# A helical hairpin on the surface of CnrH

The surface covered on the bacterial RNA polymerase sigma factor CnrH is mostly helical, with hydrophobic patches bordered by acidic side chains and a C-terminal tail at one end. An 82-residue minibinder, two helices joined by a loop, lay across it. All structures and outcomes here were computed, and none was confirmed by experiment.

Target sequence: MKIDIYSDNDSLIASLKKGDEKAYAYLMDTHYQKLCIYANSLIRNLFAAEDIVQNVFVRLWEQRIKLKSDQSLKSFLYKSVYNEFIDQYRKNQSLSTLEKSYFDALNAVVLDDDTETFERVMSVINREIQNLPPKCKEVFILSKKEGLTNAEIADYLKVTVKAVEAQITKAFSLLSASLEEKGRTILFLLFGHGKL

Starting binder: MEELEEEFEELTDEFEELRRKLKRKRREFREKARKKFSRGGGDSSSLVKILKEIVELKEELREVLKRMIEVFDEIVEEAAEE

Backbone model:
């Protein structure tokens, strides 16, 4: 009886929308492995493919109320995997190596599907970094793009650690003032960790 | 001013701890999924539980980041008043 309810597409969608955990378990049992095979055919990296499929199920849970009963769940899941692959590909092209280490956090705090908006915001952020005053820009890049510690930067530039900290704070103040709300969120997510 | 800067540092530490917890939970999901589906799976109820924990961690990250931005804005405002 319970499994028969989940085999009907409309009944399964209704159960998923209510947060029925058994419905979600059924969906995973039915589709997880095939979705991973499909994702792997796109990204050709099993670990990344598994992350894509995990993200699809996480997003399905988060947005379960928005599910529509007029389409196949299977078709929806395969489209979701493809869209997630494209989003990851585009976002990774916009990020430095250090920024990529925050990719999971980026996906957690940026809730839109609009990759064009993300790319535009990153372009603005990078342009504003290049427009920083020379001392601010040098310190910010060494810290946030090259990954040097404040002590290493101080030693390299022959200044005090306090001077380095002041320049980082100044850079954040200037960048924050030049960015809109979404840009400030992404700025702080990627670069706002550590001591001011 | 010093209280705000201390609060920002504490929020930064909390953000990094939550980020590490999220990475661990995502790894836990992958490992359990591999074991479950490699030799004829079973009930995926334990995977759903981990998935919900991941969602909760994502929400905590959003809240901490929002507070970090608020504290930073206050720091900038106080600096400008001088």
């Amino acid at each position: 009886m319970k499994i028969d309810i989940y085999s009907d597409n409309d009944s399964l969608i209704a159960s998923l929308k209510k947060g029925d955990e058994k419905a979600y378990a059924y969906l995973m049992d039915t589709h997880y492995q095939k979705l991973c095979i499909y994702a792997n055919s796109l990204i050709r990296n099993l670990f990344a493919a598994e992350d894509i499929v995990q993200n699809v199920f996480v997003r399905l849970w988060e947005q379960r109320i928005k599910l529509k009963s007029d389409q196949s769940l299977k078709s929806f899941l395969y489209k979701s995997v493809y869209n997630e692959f494209i989003d990851q590909y585009r976002k990774n092209q916009s990020l430095s190596t250090l920024e990529k280490s925050y990719f999971d956090a980026l996906n957690a705090v940026v809730l839109d599907d609009d990759t064009e908006t993300f790319e535009r915001v990153m372009s603005v952020i990078n342009r504003e970094i290049q427009n920083l005053p020379p001392k601010c820009k040098e310190v910010f890049i060494l810290s946030k793009k090259e990954g040097l510690t404040n002590a290493e930067i101080a030693d390299y530039l022959k200044v005090t650690v306090k001077a380095v900290e002041a320049q980082i704070t100044k850079a954040f103040s200037l960048l924050s003032a030049s960015l809109e709300e979404k840009g400030r969120t992404i700025l702080f997510l990627l670069f706002g960790h550590g001591k001011l | 001013m010093e209280e705000l800067e201390e609060e920002f540092e504490e929020l930064t530490d909390e953000f990094e701890e939550l980020r590490r917890k999220l990475k661990r939970k995502r790894r836990e999901f992958r490992e359990k999924a591999r074991k479950k589906f490699s030799r004829g799976g079973g009930d995926s109820s334990s995977l759903v539980k981990i998935l919900k924990e991941i969602v909760e961690l994502k929400e905590e990250l959003r809240e901490v980041l929002k507070r970090m931005i608020e504290v930073f804005d206050e720091i900038v405002e106080e600096a400008a008043e001088e």

Each variant was made from the best design so far, and its changes were carried forward only where stated. Residues are the binder's unless assigned to the target.

## The helical faces and connecting loop

The first variant combined R19H, S44V, V48A and L65I. R19 had rested on target Y102 and A105, S44 had hydrogen-bonded to target D29, V48 had sat among target E21, Y24, A25 and M28, and L65 had met target V109, F188 and L189. It was predicted to be a weaker binder than the start. A48 reached only target A25, V44 lost the hydrogen bond, and I65 missed target F188, suggesting a looser fit at several points.

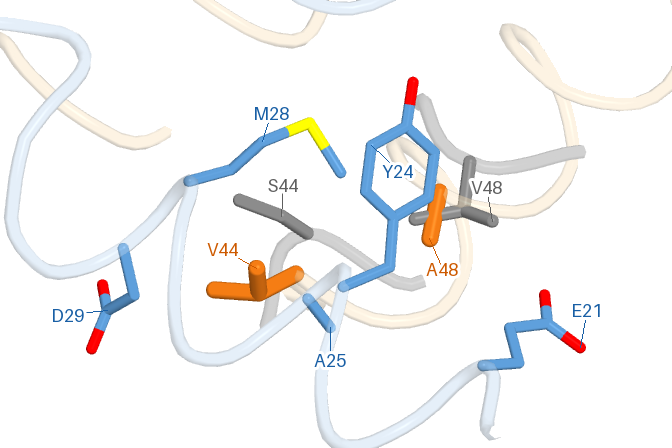
V48A and S44V beside target Y24, A25, M28 and D29, with old side chains gray, new ones orange and target residues blue. The close-ups each come from a single predicted structure, whose polar contacts are dashed; the text goes by what most predictions agree on, which may be fewer bonds.

Next, S44V accompanied T12V, R19Y and L22Y. T12 had grazed target G194, while L22 had no lasting partner. The modelled association was weaker than in the starting design. The tyrosines met target A105 and A108, but perhaps could not offset the hydrogen bonds lost from position 44 to target D29 and from R26 to target Q54.

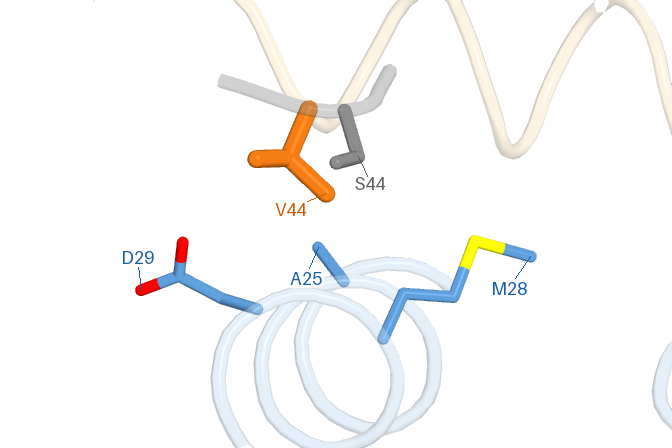
S44V beside target A25, M28 and D29.

L18V, F37Y, L65A and D73K came together. F37 had lain against target D29 and Y32, and L65 on its hydrophobic patch; the other two made little or no contact. Binding was presumably much reduced. The binder could not be placed reliably, so lost packing at position 65 is only a guess at the cause.

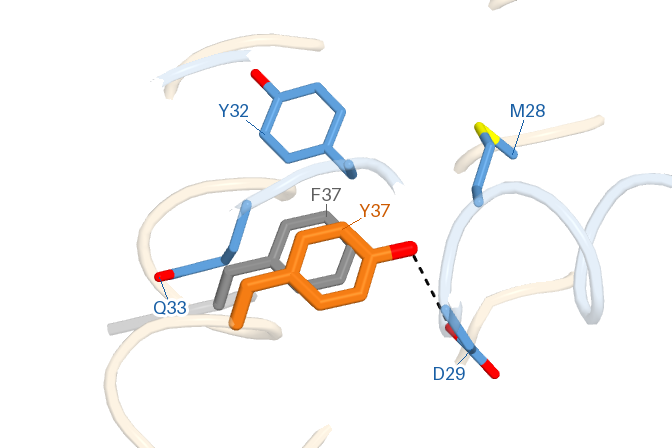
F37Y with target M28, D29, Y32 and Q33.

F37Y returned with L51I, V55T and K58D. L51 and V55 had shared target W61, and K58 had formed a salt bridge with target E62. The prediction made this binder less potent than the start. It shifted, and although Y37 hydrogen-bonded to target D29, D58 now sat near target E62, probably turning attraction into repulsion.

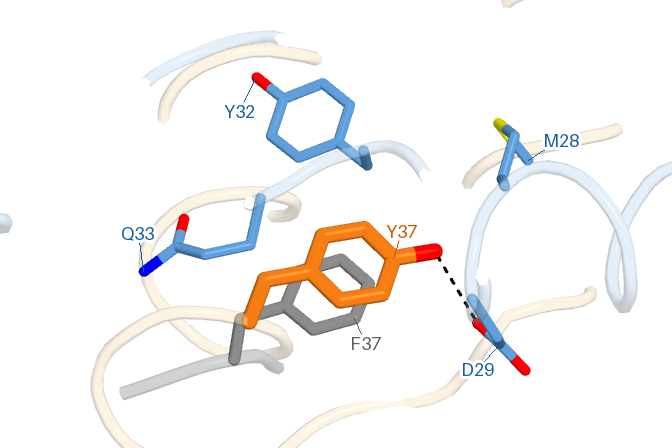
F37Y near target D29 and Y32, with the old binder laid onto the new pose.

Another variant carried E16D, F37A, F72L and V76I. E16 had brushed target Y102 and H193, F72 had nestled among target F172, F188 and L196, and V76 had touched target S173. It performed far worse than the start in the calculation. No dependable placement emerged, possibly because aromatic rings were removed at both ends of the hairpin.

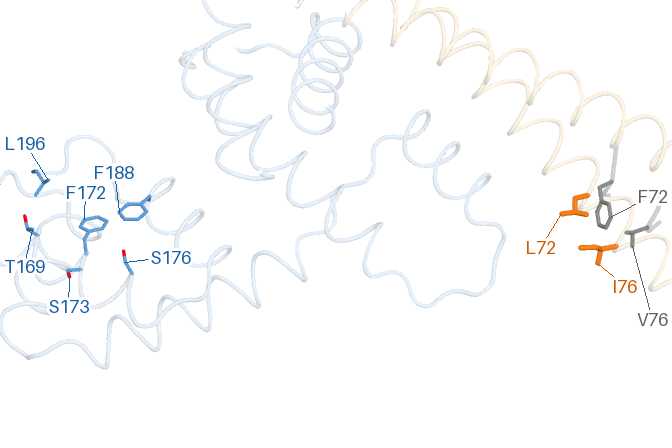
F72L and V76I with target F172, S173, F188 and L196.

## Around target M28 and W61

L47V and V48L altered neighbours that had both touched target M28. The pair was predicted to reduce affinity. L48 reached target W61 but left target A25, while F29 and S44 lost target M28. The redistributed bulk may have unsettled the surrounding packing.

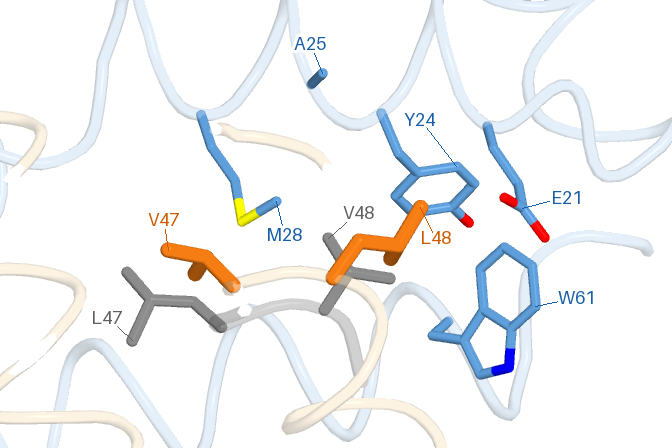
V48L and L47V with target Y24, A25, M28 and W61.

L51R and R62N replaced a leucine surrounded by target M28, F57, V58 and W61 and an arginine resting on target V109. The variant was predicted to be a far weaker binder than the start. Its position was uncertain, but burying a charge in that hydrophobic patch would probably be costly.

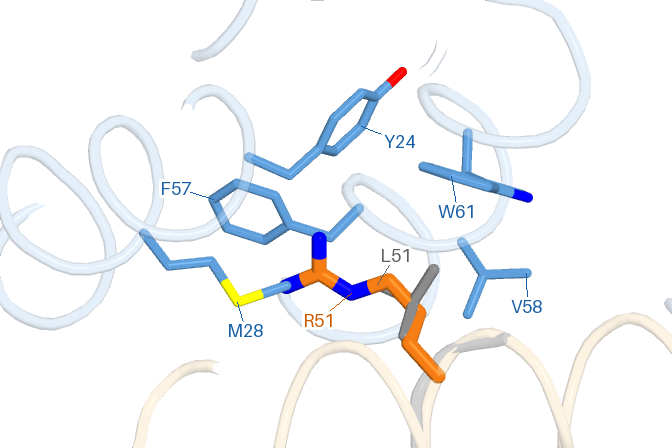
L51R among target M28, F57, V58 and W61, with the variant laid onto the earlier pose.

A33L, F37V, D43Y and I75L followed. A33 and F37 had shared target Y32, D43 had sat near the like-charged target D29, and I75 had touched target L196. The computed association was far weaker than in the starting design. Without a trustworthy complex, disturbed packing around target Y32 remains conjecture.

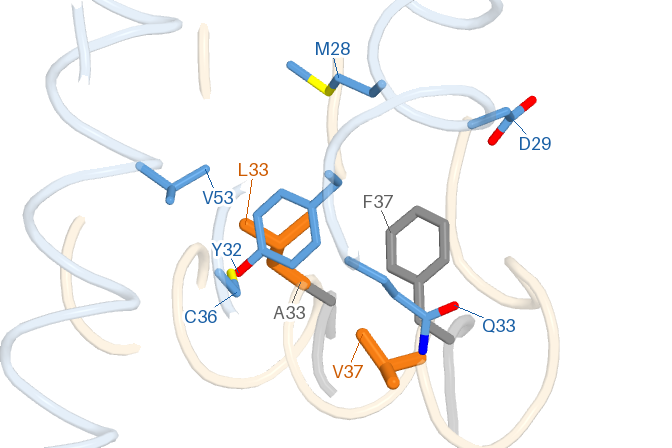
F37V and A33L near target D29 and Y32, with the variant laid onto the earlier pose.

K23R and K52I changed two lysines. K23 had no regular partner, whereas K52 had lain on target W61 and formed a salt bridge with target E21. Predicted binding was enhanced, and this became the best design so far, with both changes kept. R23 paired with target D104, and I52 lay against target E21 and W61 while K49 took over the salt bridge. The binder seemingly gained a charge pair at little cost, though neither change was tried alone.

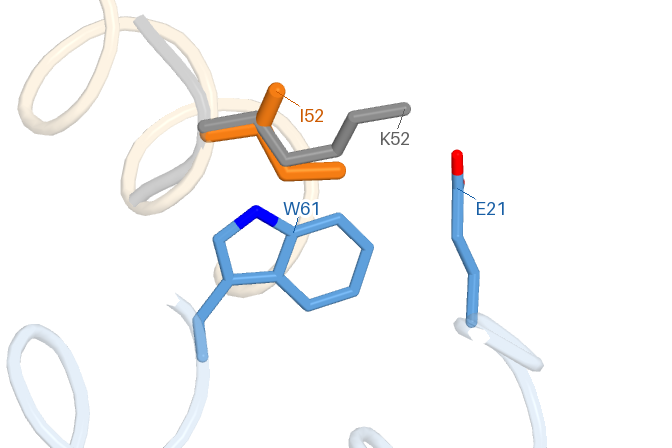
K52I beside target E21 and W61.

## The first helix and its acidic partners

K36Y and F37W replaced a lysine paired with target D29 and the ring lying on target D29 and Y32. The changes were expected to leave the binder less potent than the best design so far. W37 retained those neighbours, but Y36 offered only a hydrogen bond, perhaps a poor exchange for a salt bridge.

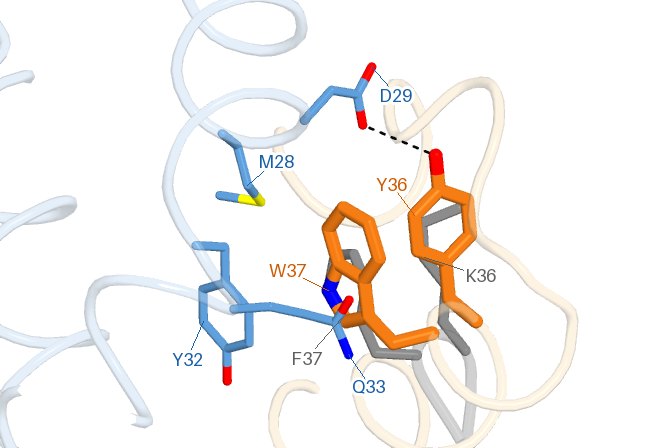
F37W and K36Y with target D29, Y32 and Q33.

F15T and I54M came next. F15 had covered target A105 and H193, and I54 had skimmed target Q54 and V58. The modelled variant performed far worse than the best design so far. The binder shifted, with M54 meeting target Q54 and T15 holding no lasting contact, which suggests that the ring had helped seat the first helix.

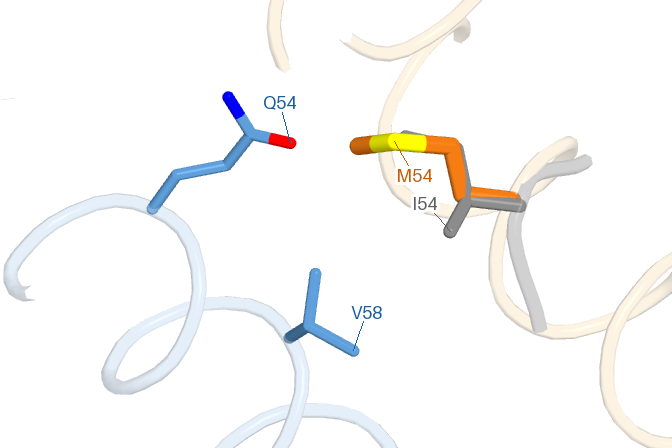
I54M beside target Q54 and V58.

R26L, F29A, R30Y and K58Y were made together. R26 had bonded to target D51, Q54 and N55, R30 to target E50 and D51, and K58 to target E62, while F29 had lain on target M28, Y32 and Q54. The set was predicted to reduce affinity sharply. No reliable arrangement was found, plausibly because charge pairing and aromatic packing were removed at once.

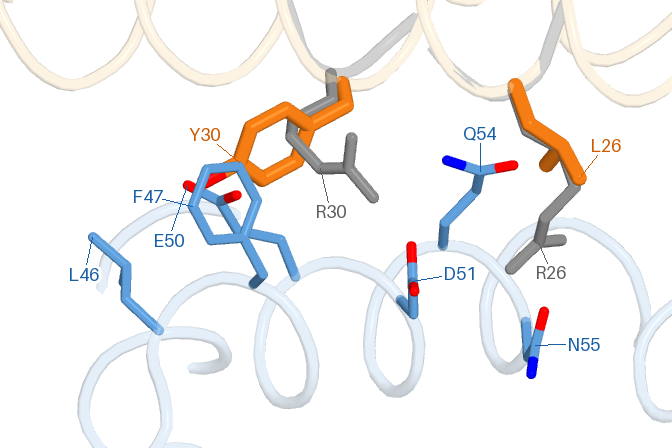
R26L and R30Y near target E50, D51 and Q54, with the variant laid onto the earlier pose.

L22N was paired with F37Y. L22 had only grazed target A108, and F37 had rested on target D29 and Y32. This was predicted to be a weaker binder than the best design so far. Y37 hydrogen-bonded to target D29, but S44 lost its backbone bond there, and both S44 and L51 left target M28. The added hydroxyl may have disturbed its neighbours, although N22 could also be responsible.

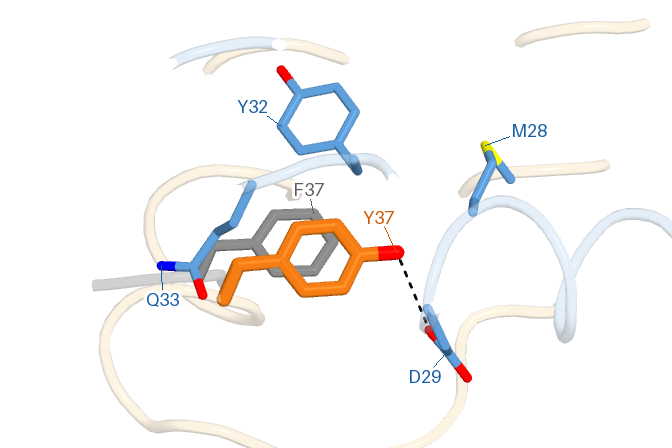
F37Y beside target M28, D29, Y32 and Q33.

R19E, R23K, R30K and R34V replaced arginines along the first helix. R19 and R23 had paired with target D104, and R30 and R34 with target E50. The computed association was far weaker than in the best design so far. Those salt bridges vanished, although K30 held on to target D51. These acidic patches probably need more positive charge than remained.

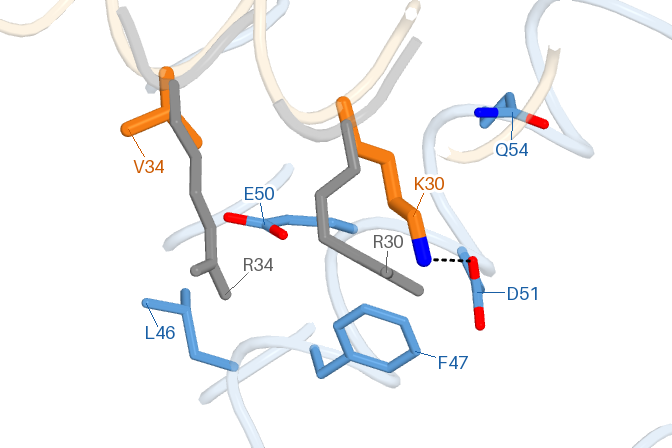
R30K and R34V with target F47, E50 and D51.

## The target's tail and central helix

F8Y, R20Y, K36R and K58R formed the next variant. F8 had touched target F188, R20 had no settled partner, and K36 and K58 had paired with target D29 and E62, respectively. In the prediction it performed far better than the best design so far, and all four changes were kept. Y8 added packing against target L196 and a hydrogen bond to the backbone of target G192. Both arginines preserved their salt bridges, and R58 also hydrogen-bonded to target N107, despite approaching the positive target R59. Y20 stayed unengaged. Adding hydrogen bonds while preserving existing contacts probably helped, but no single change can take the credit.

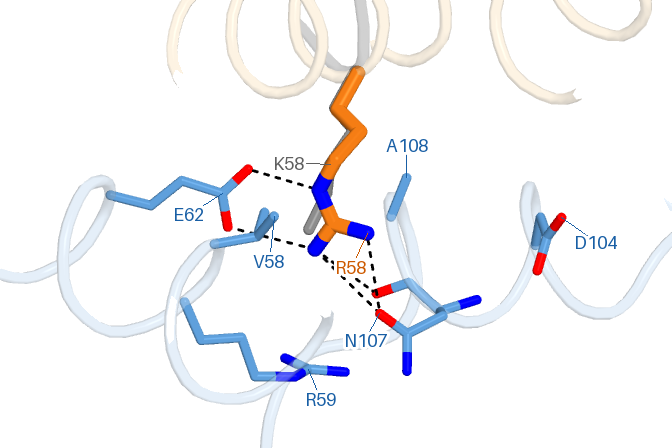
K58R among target R59, E62, N107 and A108.

T12F and S44A replaced a threonine lying on target H193 and the serine bonded to target D29. Binding was presumably reduced relative to the new best design. F12 merely brushed target Y102 and G194, and A44 kept only target A25. As with valine at position 44, losing the hydroxyl may have loosened the loop.

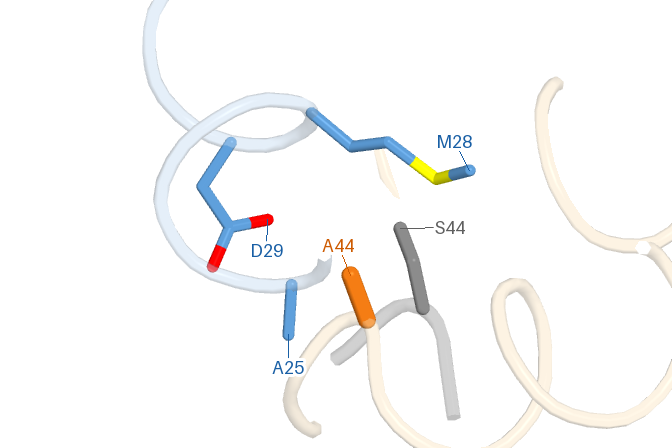
S44A beside target A25, M28 and D29.

E16Y, D43Y, S45F and R62Y introduced aromatic rings. E16 had hydrogen-bonded to target Y102, and R62 had bonded to target E62 and the backbone of target A108; D43 and S45 made only glancing contact. The changes were expected to make the binder far less potent than the best design so far. Y43 and F45 met target A25 and E21, but Y16 and Y62 scarcely reached the target, so the new packing apparently could not replace the polar bonds.

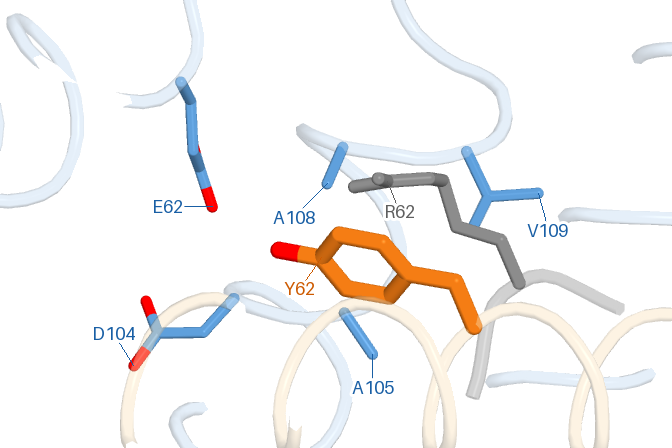
R62Y with target E62, A108 and V109.

## The whole interface

The best design overall carried F8Y, R20Y, K23R, K36R, K52I and K58R. It was predicted to bind far better than the start, with a confidently modelled interface.

Final binder: MEELEEEYEELTDEFEELRYKLRRKRREFREKARKRFSRGGGDSSSLVKILIEIVELREELREVLKRMIEVFDEIVEEAAEE

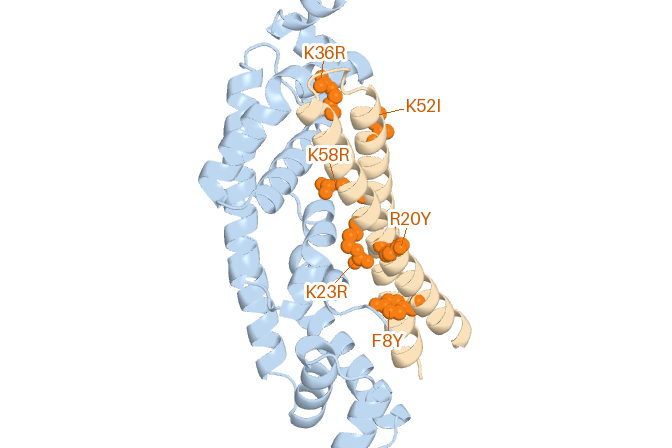
The final complex, with the target pale blue, the binder pale orange and side chains that differ from the start as orange spheres.

Because changes always came in groups, the preferences at individual positions are inferences. The predictions favor positive side chains facing the target's acids: R26, R30 and R34 around target E50 and D51, R36 at target D29, and R58 and R62 at target E62. They also favor keeping R19 beside target S101 and Y102.

For packing, they favor aromatic rings at binder positions 15, 29, 37 and 72, and fitted aliphatic side chains at 48, 51, 52 and 65. Hydroxyls appear useful at Y8, which reaches the target's tail, and at S44, which holds the loop against target D29.

The predictions argue against a buried charge at binder position 51, an acid at 19 or 58, shrinking the hydrophobic anchors, or trading salt bridges for aromatic bulk. They also favor leaving F37 alone, since every variant that replaced it fared worse.